Student: The target is an HU family DNA-binding protein from Candidatus Midichloriaceae: MNKSDFVDGLSKELGKSKAETARLLDSVLKHVVNTVTQNDELQFIGFGTFKKKDIAERKVRTPKGTVAKVRAQKRISFTVGKEFKRIVNGE

The starting nanobody, numbered sequentially along its chain, is: QVQLVESGGGLVQAGDSLTLSCAASGRISGTYYMGWFRQHPGKEREFVASILSISGSTYYADSVKGRFTISRDDVKNMVYLQMNSLKPEDTAVYYCAAFVRLDPTRLLSFKFYWGQGTQVTVSS

A model of the two together, with the target as the first chain:
Amino acid sequence: MNKSDFVDGLSKELGKSKAETARLLDSVLKHVVNTVTQNDELQFIGFGTFKKKDIAERKVRTPKGTVAKVRAQKRISFTVGKEFKRIVNGE
Amino acid sequence: QVQLVESGGGLVQAGDSLTLSCAASGRISGTYYMGWFRQHPGKEREFVASILSISGSTYYADSVKGRFTISRDDVKNMVYLQMNSLKPEDTAVYYCAAFVRLDPTRLLSFKFYWGQGTQVTVSS
Repeated sequence: MNKSDFVDGLSKELGKSKAETARLLDSVLKHVVNTVTQNDELQFIGFGTFKKKDIAERKVRTPKGTVAKVRAQKRISFTVGKEFKRIVNGE
Repeated sequence: QVQLVESGGGLVQAGDSLTLSCAASGRISGTYYMGWFRQHPGKEREFVASILSISGSTYYADSVKGRFTISRDDVKNMVYLQMNSLKPEDTAVYYCAAFVRLDPTRLLSFKFYWGQGTQVTVSS
């Protein structure tokens, strides 16, 4: 399933056009990204939690036996909520 | 409290058709969707088909697209699964499911209700 298929189904549920539904979805996803950019955590109780963590630069040994740097970066993760897990398991 | 009762399972030959029925009763006013899942021997239940209560939109697993059709009768509170061009790999226990909203003020406040299952066996 891709975004187009998702929007198609959602538009029917909401009783809105596909175009309007796509704009709403884009706005929601943009706001999630902006929130995590500006904060370390975004929690939707039951659904899950987005987190941002700073990962320091480190050195690793490549398969060729040389040393390479892995640059400092931000790691984004999502921890699935309890209700989400329960529902996916048919409970 | 939702009760679901499946019927219509049986033994058929490859290429045959079969219709499953599911009668729903109890507190069904919060039903988001109804659908069918199946369980092969020794496997977890897998999604087959669903129909949304408000929109009537239907969804199918890739393995059954073009062969199975889900429909409903809102007056009788029935859901049907028409299974055409049956294959031996369709052999499973088929379960009716209802996905029901419990608390509209809480995110993901839903519960699954399950029927007892009906056996479908497709011989080669």

Tutor: Every structure and outcome here is predicted rather than measured.

Student: Is the binder's leucine 102 to isoleucine mutant worth synthesizing for tighter binding?

Tutor: Probably not; predicted binding looks unchanged. Neither side chain at this CDR3 position keeps contact with the target, and the starting design stays.

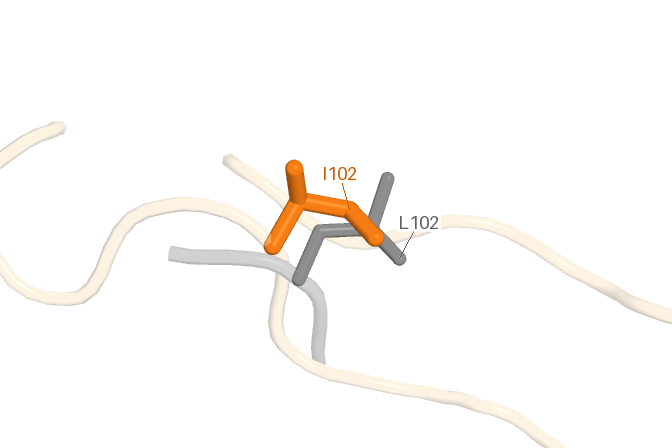
Leucine 102 to isoleucine, old side chain gray and new orange, with no target residue near enough to appear in blue. Dashes in these pictures mark polar contacts in a single prediction; the description keeps to bonds found in a majority of the models.

Student: Hypothetically, would combining leucine 102 to isoleucine, serine 109 to glycine and phenylalanine 112 to tryptophan make binding worse or better?

Tutor: Better, by prediction, and this becomes the best design so far. In CDR3, Trp112 keeps phenylalanine's packing against the target's Ile87, Gly90 and Glu91, and the main-chain hydrogen bond with Glu91. It also bonds to Ile87's backbone, presumably through the ring NH that phenylalanine lacks. Positions 102 and 109 make no lasting contact, so tryptophan is the likeliest contributor, though no mutant isolates it.

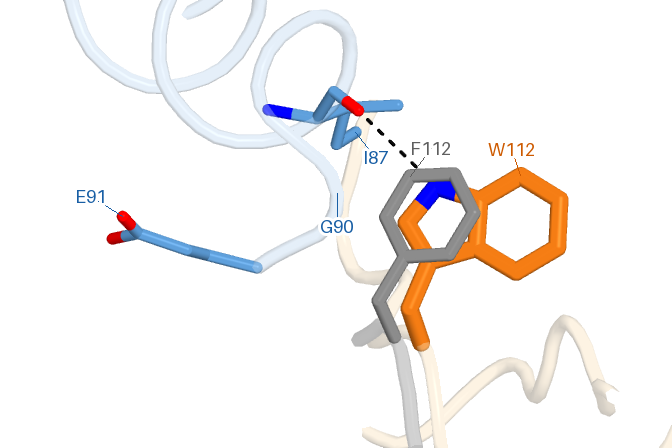
Phenylalanine 112 to tryptophan, with target Ile87, Gly90 and Glu91.

Student: Is lysine 111 to threonine deleterious to binding?

Tutor: No, it is predicted to be neutral. Either CDR3 residue only grazes the target's Arg86 and Glu91. The binder's Trp114 gains contact with target Gly90, while Trp112 loses its main-chain bond to Glu91. Lysine stays.

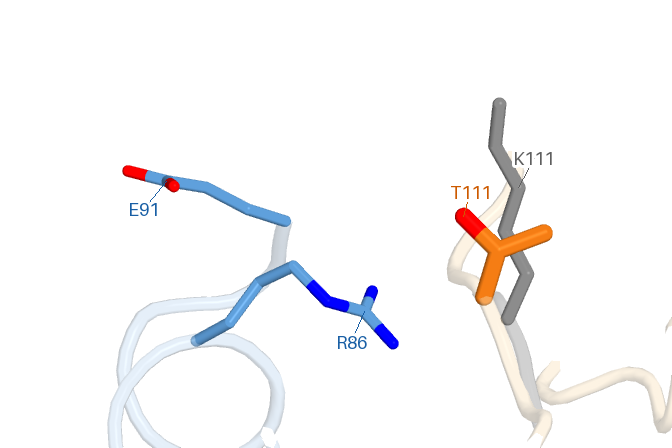
Lysine 111 to threonine, with target Arg86 and Glu91.

Student: Is a mutant with tyrosine 59 to phenylalanine and phenylalanine 99 to tryptophan worth making?

Tutor: No, it is expected to bind worse. Position 59 in CDR2 still touches the target's Gly9, but without the hydroxyl it loses a hydrogen bond to that backbone. In CDR3, the bulkier Trp99 still meets target Ile87, and Leu108 gains a backbone bond to target Arg86. Either replacement could be responsible.

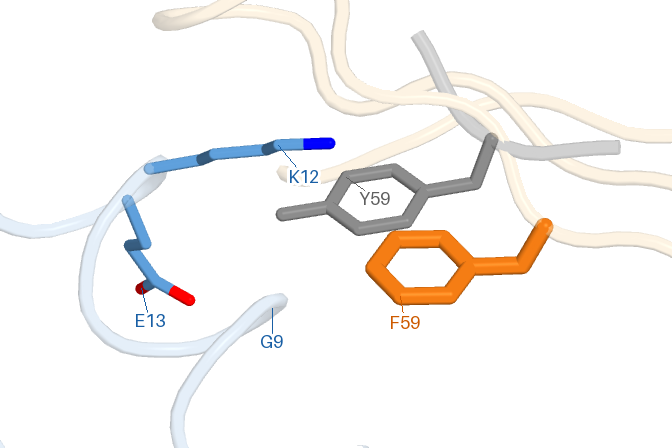
Tyrosine 59 to phenylalanine, with target Gly9, Lys12 and Glu13.

Student: Would phenylalanine 110 to glutamate make the binder worse or better?

Tutor: Worse, in the prediction. This CDR3 residue bonds to the target's Arg86 through its backbone either way, so the contacts don't explain the loss. Perhaps a charge is unwelcome near the target's nonpolar Ile87.

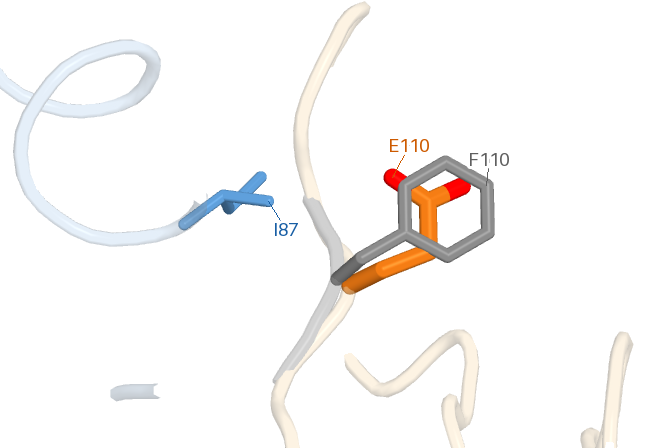
Phenylalanine 110 to glutamate, with target Ile87.

Student: Is phenylalanine 110 to valine deleterious?

Tutor: Yes, modelled binding weakens. Valine keeps the bond to target Arg86 and adds contact with Ile87, while the binder's Tyr32 loses its hydrogen bond to target Glu13. Since charged and nonpolar replacements both fare worse, I infer that phenylalanine's shape matters, possibly by supporting the loop.

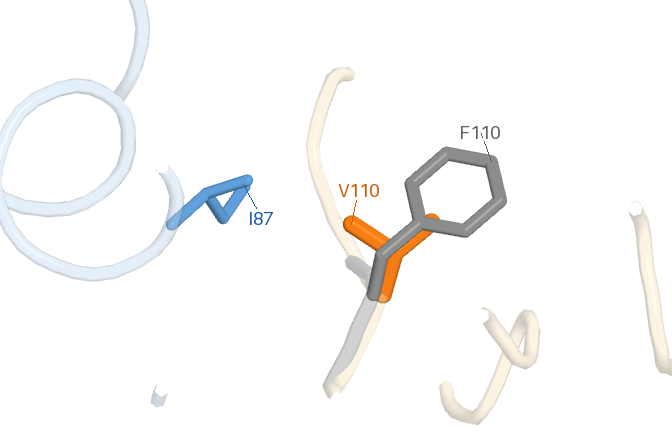
Phenylalanine 110 to valine, with target Ile87.

Student: For tighter binding, is tyrosine 59 to leucine with leucine 108 to proline worth synthesizing?

Tutor: No, predicted binding is far worse. Beforehand, Tyr59 bonds to the target's Gly9, and Leu108 in CDR3 nestles among target Phe47, Glu83, Phe84 and Ile87. The mutant cannot be placed reliably, so its contacts are unknown. Proline could distort the loop and underfill that largely hydrophobic patch, but the two replacements cannot be separated.

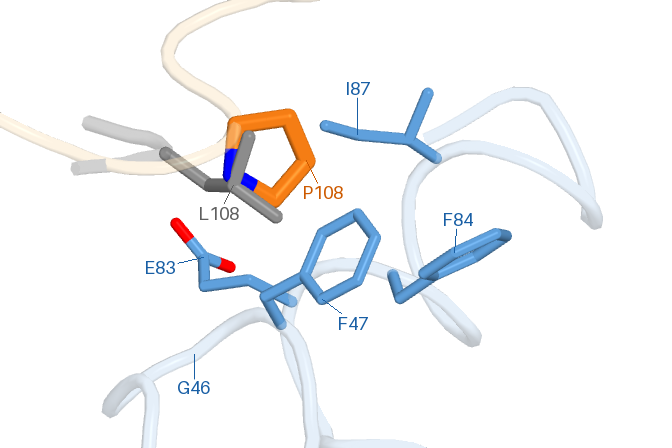
Leucine 108 to proline, with target Phe47, Glu83, Phe84 and Ile87.

Student: Hypothetically, would tryptophan 112 to arginine weaken or strengthen binding?

Tutor: It is predicted to weaken it greatly, and no trustworthy bound arrangement emerges. A flexible, charged side chain is probably a poor substitute for the broad ring lying against the target's Ile87, Gly90 and Glu91.

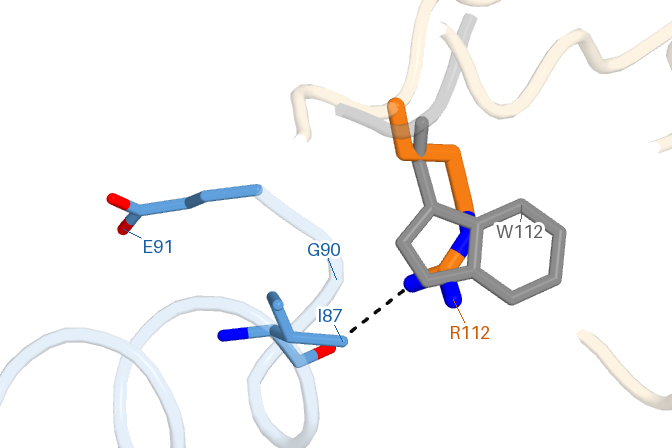
Tryptophan 112 to arginine, with target Ile87, Gly90 and Glu91.

Student: Are leucine 52 to tyrosine, serine 55 to leucine and serine 57 to threonine deleterious together?

Tutor: No, their computed effect is neutral, and none is kept. In CDR2, Tyr52 rests against the target's Glu13 as leucine does, Leu55 brushes target residues Lys12 through Gly15, and Thr57 meets Lys12 more fully than serine. Extra bulk seems to buy little on this charged surface.

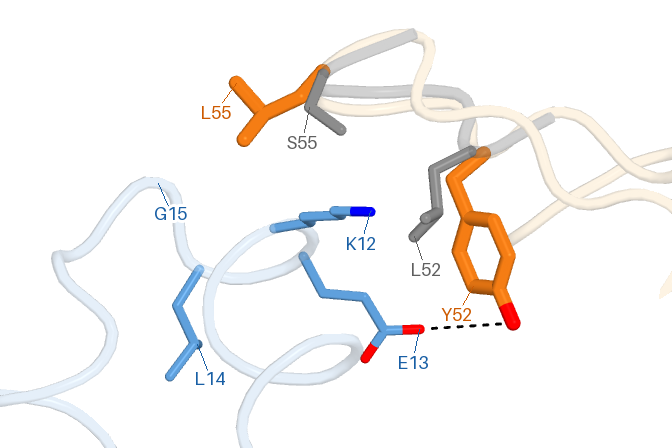
Serine 55 to leucine and leucine 52 to tyrosine, with target Lys12 through Gly15.

Student: Is serine 29 to glutamate with leucine 52 to asparagine worth making?

Tutor: Yes, likely so: predicted binding improves, making this the best design so far. Where leucine simply leans on the target's Glu13, Asn52 forms a hydrogen bond, as suits an amide facing a carboxylate. The binder's Ile54 and Ser55 settle against target Glu13 and Lys12 respectively, though Tyr59 loses its bond to target Gly9. Position 29 in CDR1 has no stable contact either way, which suggests asparagine matters more without proving it.

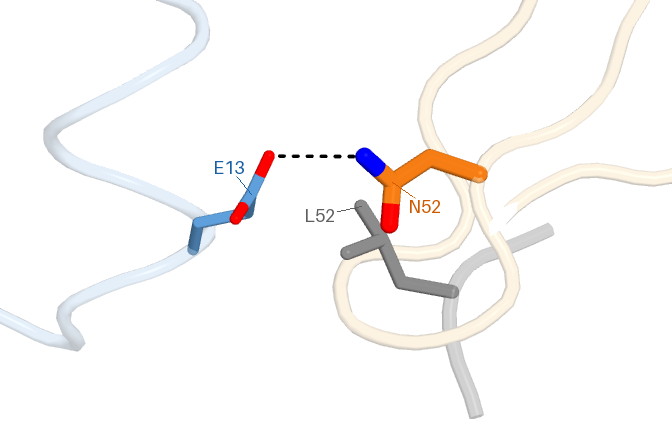
Leucine 52 to asparagine, with target Glu13.

Student: Would asparagine 52 to glycine with arginine 106 to lysine bind worse or better?

Tutor: Worse, as modelled. Glycine loses the bond to target Glu13, and the packing by binder Ile54 and Ser55 goes too, although Tyr59 regains its bond. In CDR3, Lys106 loses arginine's faint contact with target Glu83, which may also count.

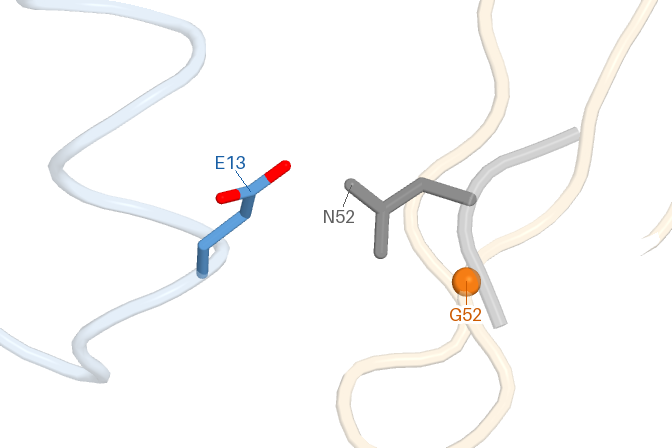
Asparagine 52 to glycine, with target Glu13.

Student: Is asparagine 52 to isoleucine with arginine 106 to glutamine deleterious?

Tutor: Yes, it is predicted to be. Isoleucine's side chain cannot hydrogen-bond and only skims target Glu13, and binder Ile54 and Ser55 again lose their packing. That fits a useful role for Asn52, but this mutant also gives up Arg106 and its touch on target Glu83.

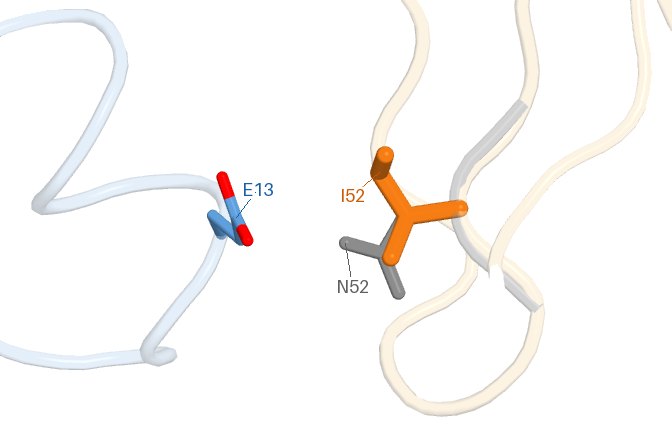
Asparagine 52 to isoleucine, with target Glu13 and the old binder overlaid on the new pose.

Student: Is phenylalanine 99 to leucine worth synthesizing?

Tutor: Yes, tighter binding is expected, and it becomes the best design so far. Leu99 keeps the contact with the target's Ile87, and the binder's Phe110 now reaches Ile87 too. The smaller side chain may let CDR3 close more snugly around that hydrophobic residue.

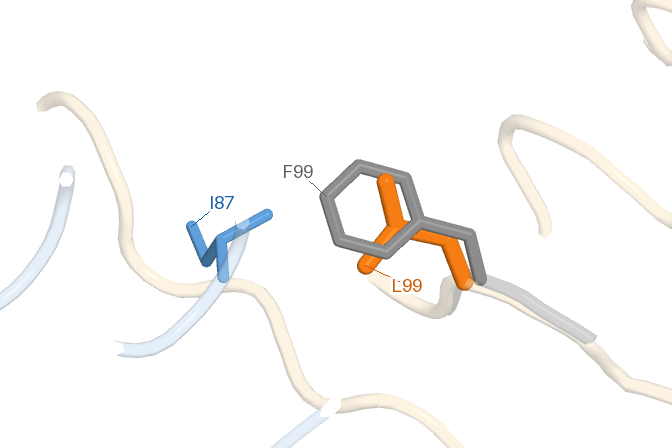
Phenylalanine 99 to leucine, with target Ile87.

Student: Would leucine 108 to isoleucine make binding worse or better?

Tutor: Worse, the prediction says. Isoleucine keeps leucine's partners and adds target Gly46, while binder Leu107 gains target Phe44, so lost contacts are no explanation. Branching nearer the backbone may fit this patch less comfortably.

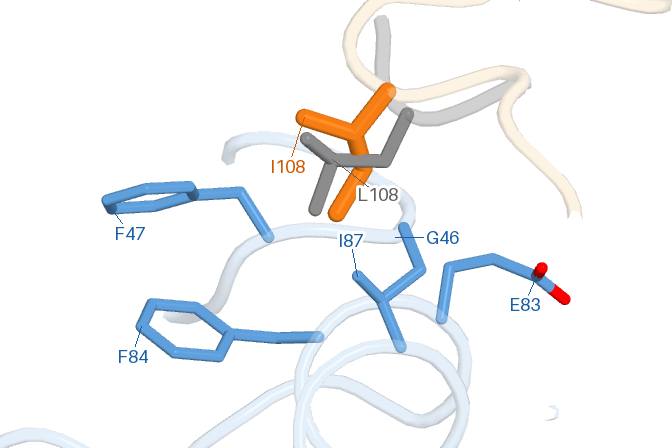
Leucine 108 to isoleucine, with target Gly46, Phe47, Glu83, Phe84 and Ile87.

Student: Do serine 57 to glutamate, leucine 108 to tyrosine and tryptophan 112 to histidine together harm binding?

Tutor: Yes, the predicted loss is large. Tyr108 loses the target's Phe84, despite gaining Gly46 and a backbone bond to Arg86. The smaller His112 loses the hydrogen bonds to target Ile87 and Glu91, and Glu57 makes only glancing contacts, including the target's acidic Asp5 and Asp8. Binder Leu107 and Phe110 also come away from target Phe47 and Ile87. The hydrophobic center appears disrupted, though no single replacement can be blamed.

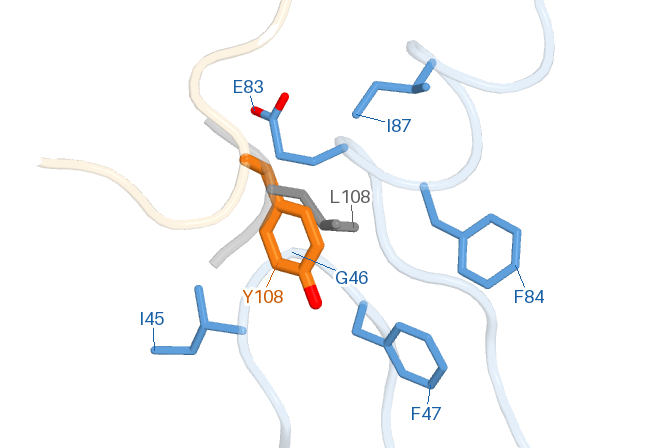
Leucine 108 to tyrosine, with target Gly46, Phe47, Glu83, Phe84 and Ile87.

Student: Is serine 53 to tryptophan with proline 104 to lysine worth making?

Tutor: Probably not; computed binding is about the same. Neither position, in CDR2 and CDR3 respectively, engages the target before or after, and neither replacement is kept.

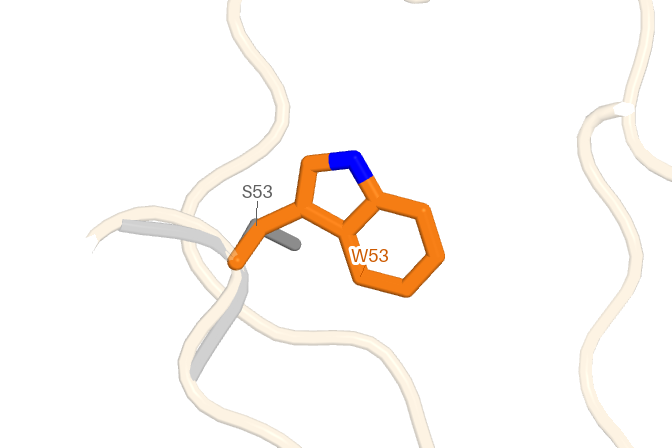
Serine 53 to tryptophan, with no target residue close enough to draw.

Student: Would asparagine 52 to histidine, serine 57 to lysine and phenylalanine 110 to tryptophan make a worse binder or a better one?

Tutor: A far worse one, by prediction. His52 still bonds to target Glu13, and Trp110 retains target Arg86 and Ile87. Lys57 forms a salt bridge with target Asp8 but approaches the positive Lys12, and binder Ile54 leaves Glu13. Repulsion or crowding may contribute, though the contacts hardly account for so large a drop.

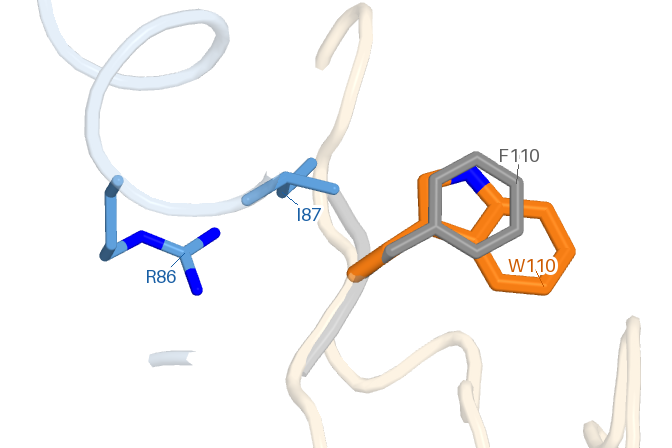
Phenylalanine 110 to tryptophan, with target Arg86 and Ile87.

Student: Is leucine 107 to isoleucine deleterious?

Tutor: No, it is modelled as neutral. This CDR3 residue shifts from the target's Phe47 to Phe44, apparently an even trade of aromatic partners. Leucine stays.

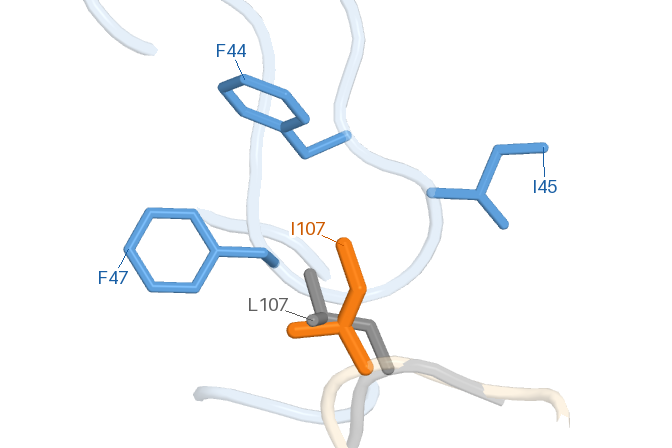
Leucine 107 to isoleucine, with target Phe44, Ile45 and Phe47.

Student: Is a mutant with isoleucine 28 to threonine, glycine 30 to aspartate and leucine 107 to isoleucine worth synthesizing?

Tutor: Probably not; expected binding is unchanged, so it is set aside. Ile107 makes the same trade, and the two CDR1 positions have no persistent target contact in either form.

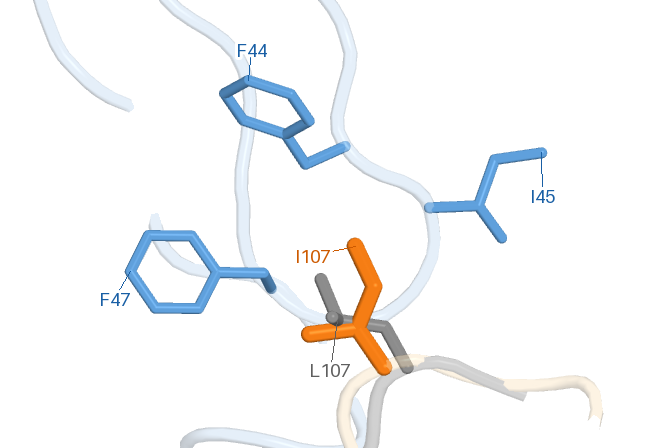
Leucine 107 to isoleucine in the triple mutant, with target Phe44, Ile45 and Phe47.

Student: Which design is best overall?

Tutor: The one carrying serine 29 to glutamate, leucine 52 to asparagine, phenylalanine 99 to leucine, leucine 102 to isoleucine, serine 109 to glycine and phenylalanine 112 to tryptophan. It is predicted to bind far better than the start, with moderate confidence in its interface: QVQLVESGGGLVQAGDSLTLSCAASGRIEGTYYMGWFRQHPGKEREFVASINSISGSTYYADSVKGRFTISRDDVKNMVYLQMNSLKPEDTAVYYCAALVRIDPTRLLGFKWYWGQGTQVTVSS

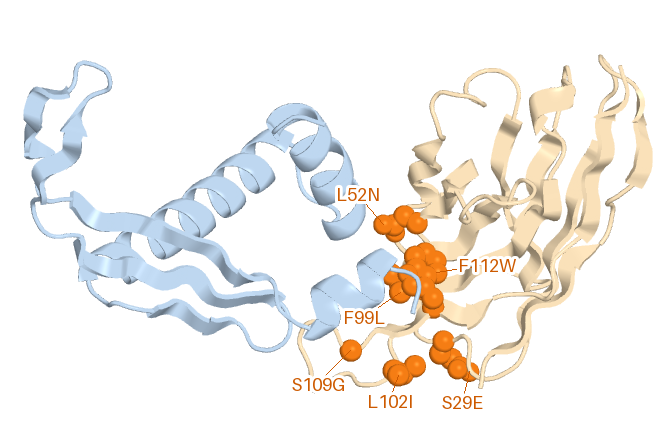
The final complex, target pale blue and binder pale orange, with side chains that differ from the start as orange spheres.

Student: What does this target want from a binder?

Tutor: The predictions favor a closely fitted, hydrophobic CDR3 over the target's Phe47, Phe84 and Ile87. That means leucine at binder positions 99 and 108, phenylalanine at 110 with its backbone bonded to target Arg86, and tryptophan at 112 for both packing and hydrogen bonding. Position 107 accepts leucine or isoleucine. At the target's Glu13, they appear to favor hydrogen-bond donors, the binder's Tyr32 and Asn52.

They argue against reshaping Leu108, even to isoleucine, against glutamate or valine at 110, and against arginine at 112. Charges at 57 and the loss of the hydrogen bond at 52 also look unfavorable, though that evidence comes only from combined replacements.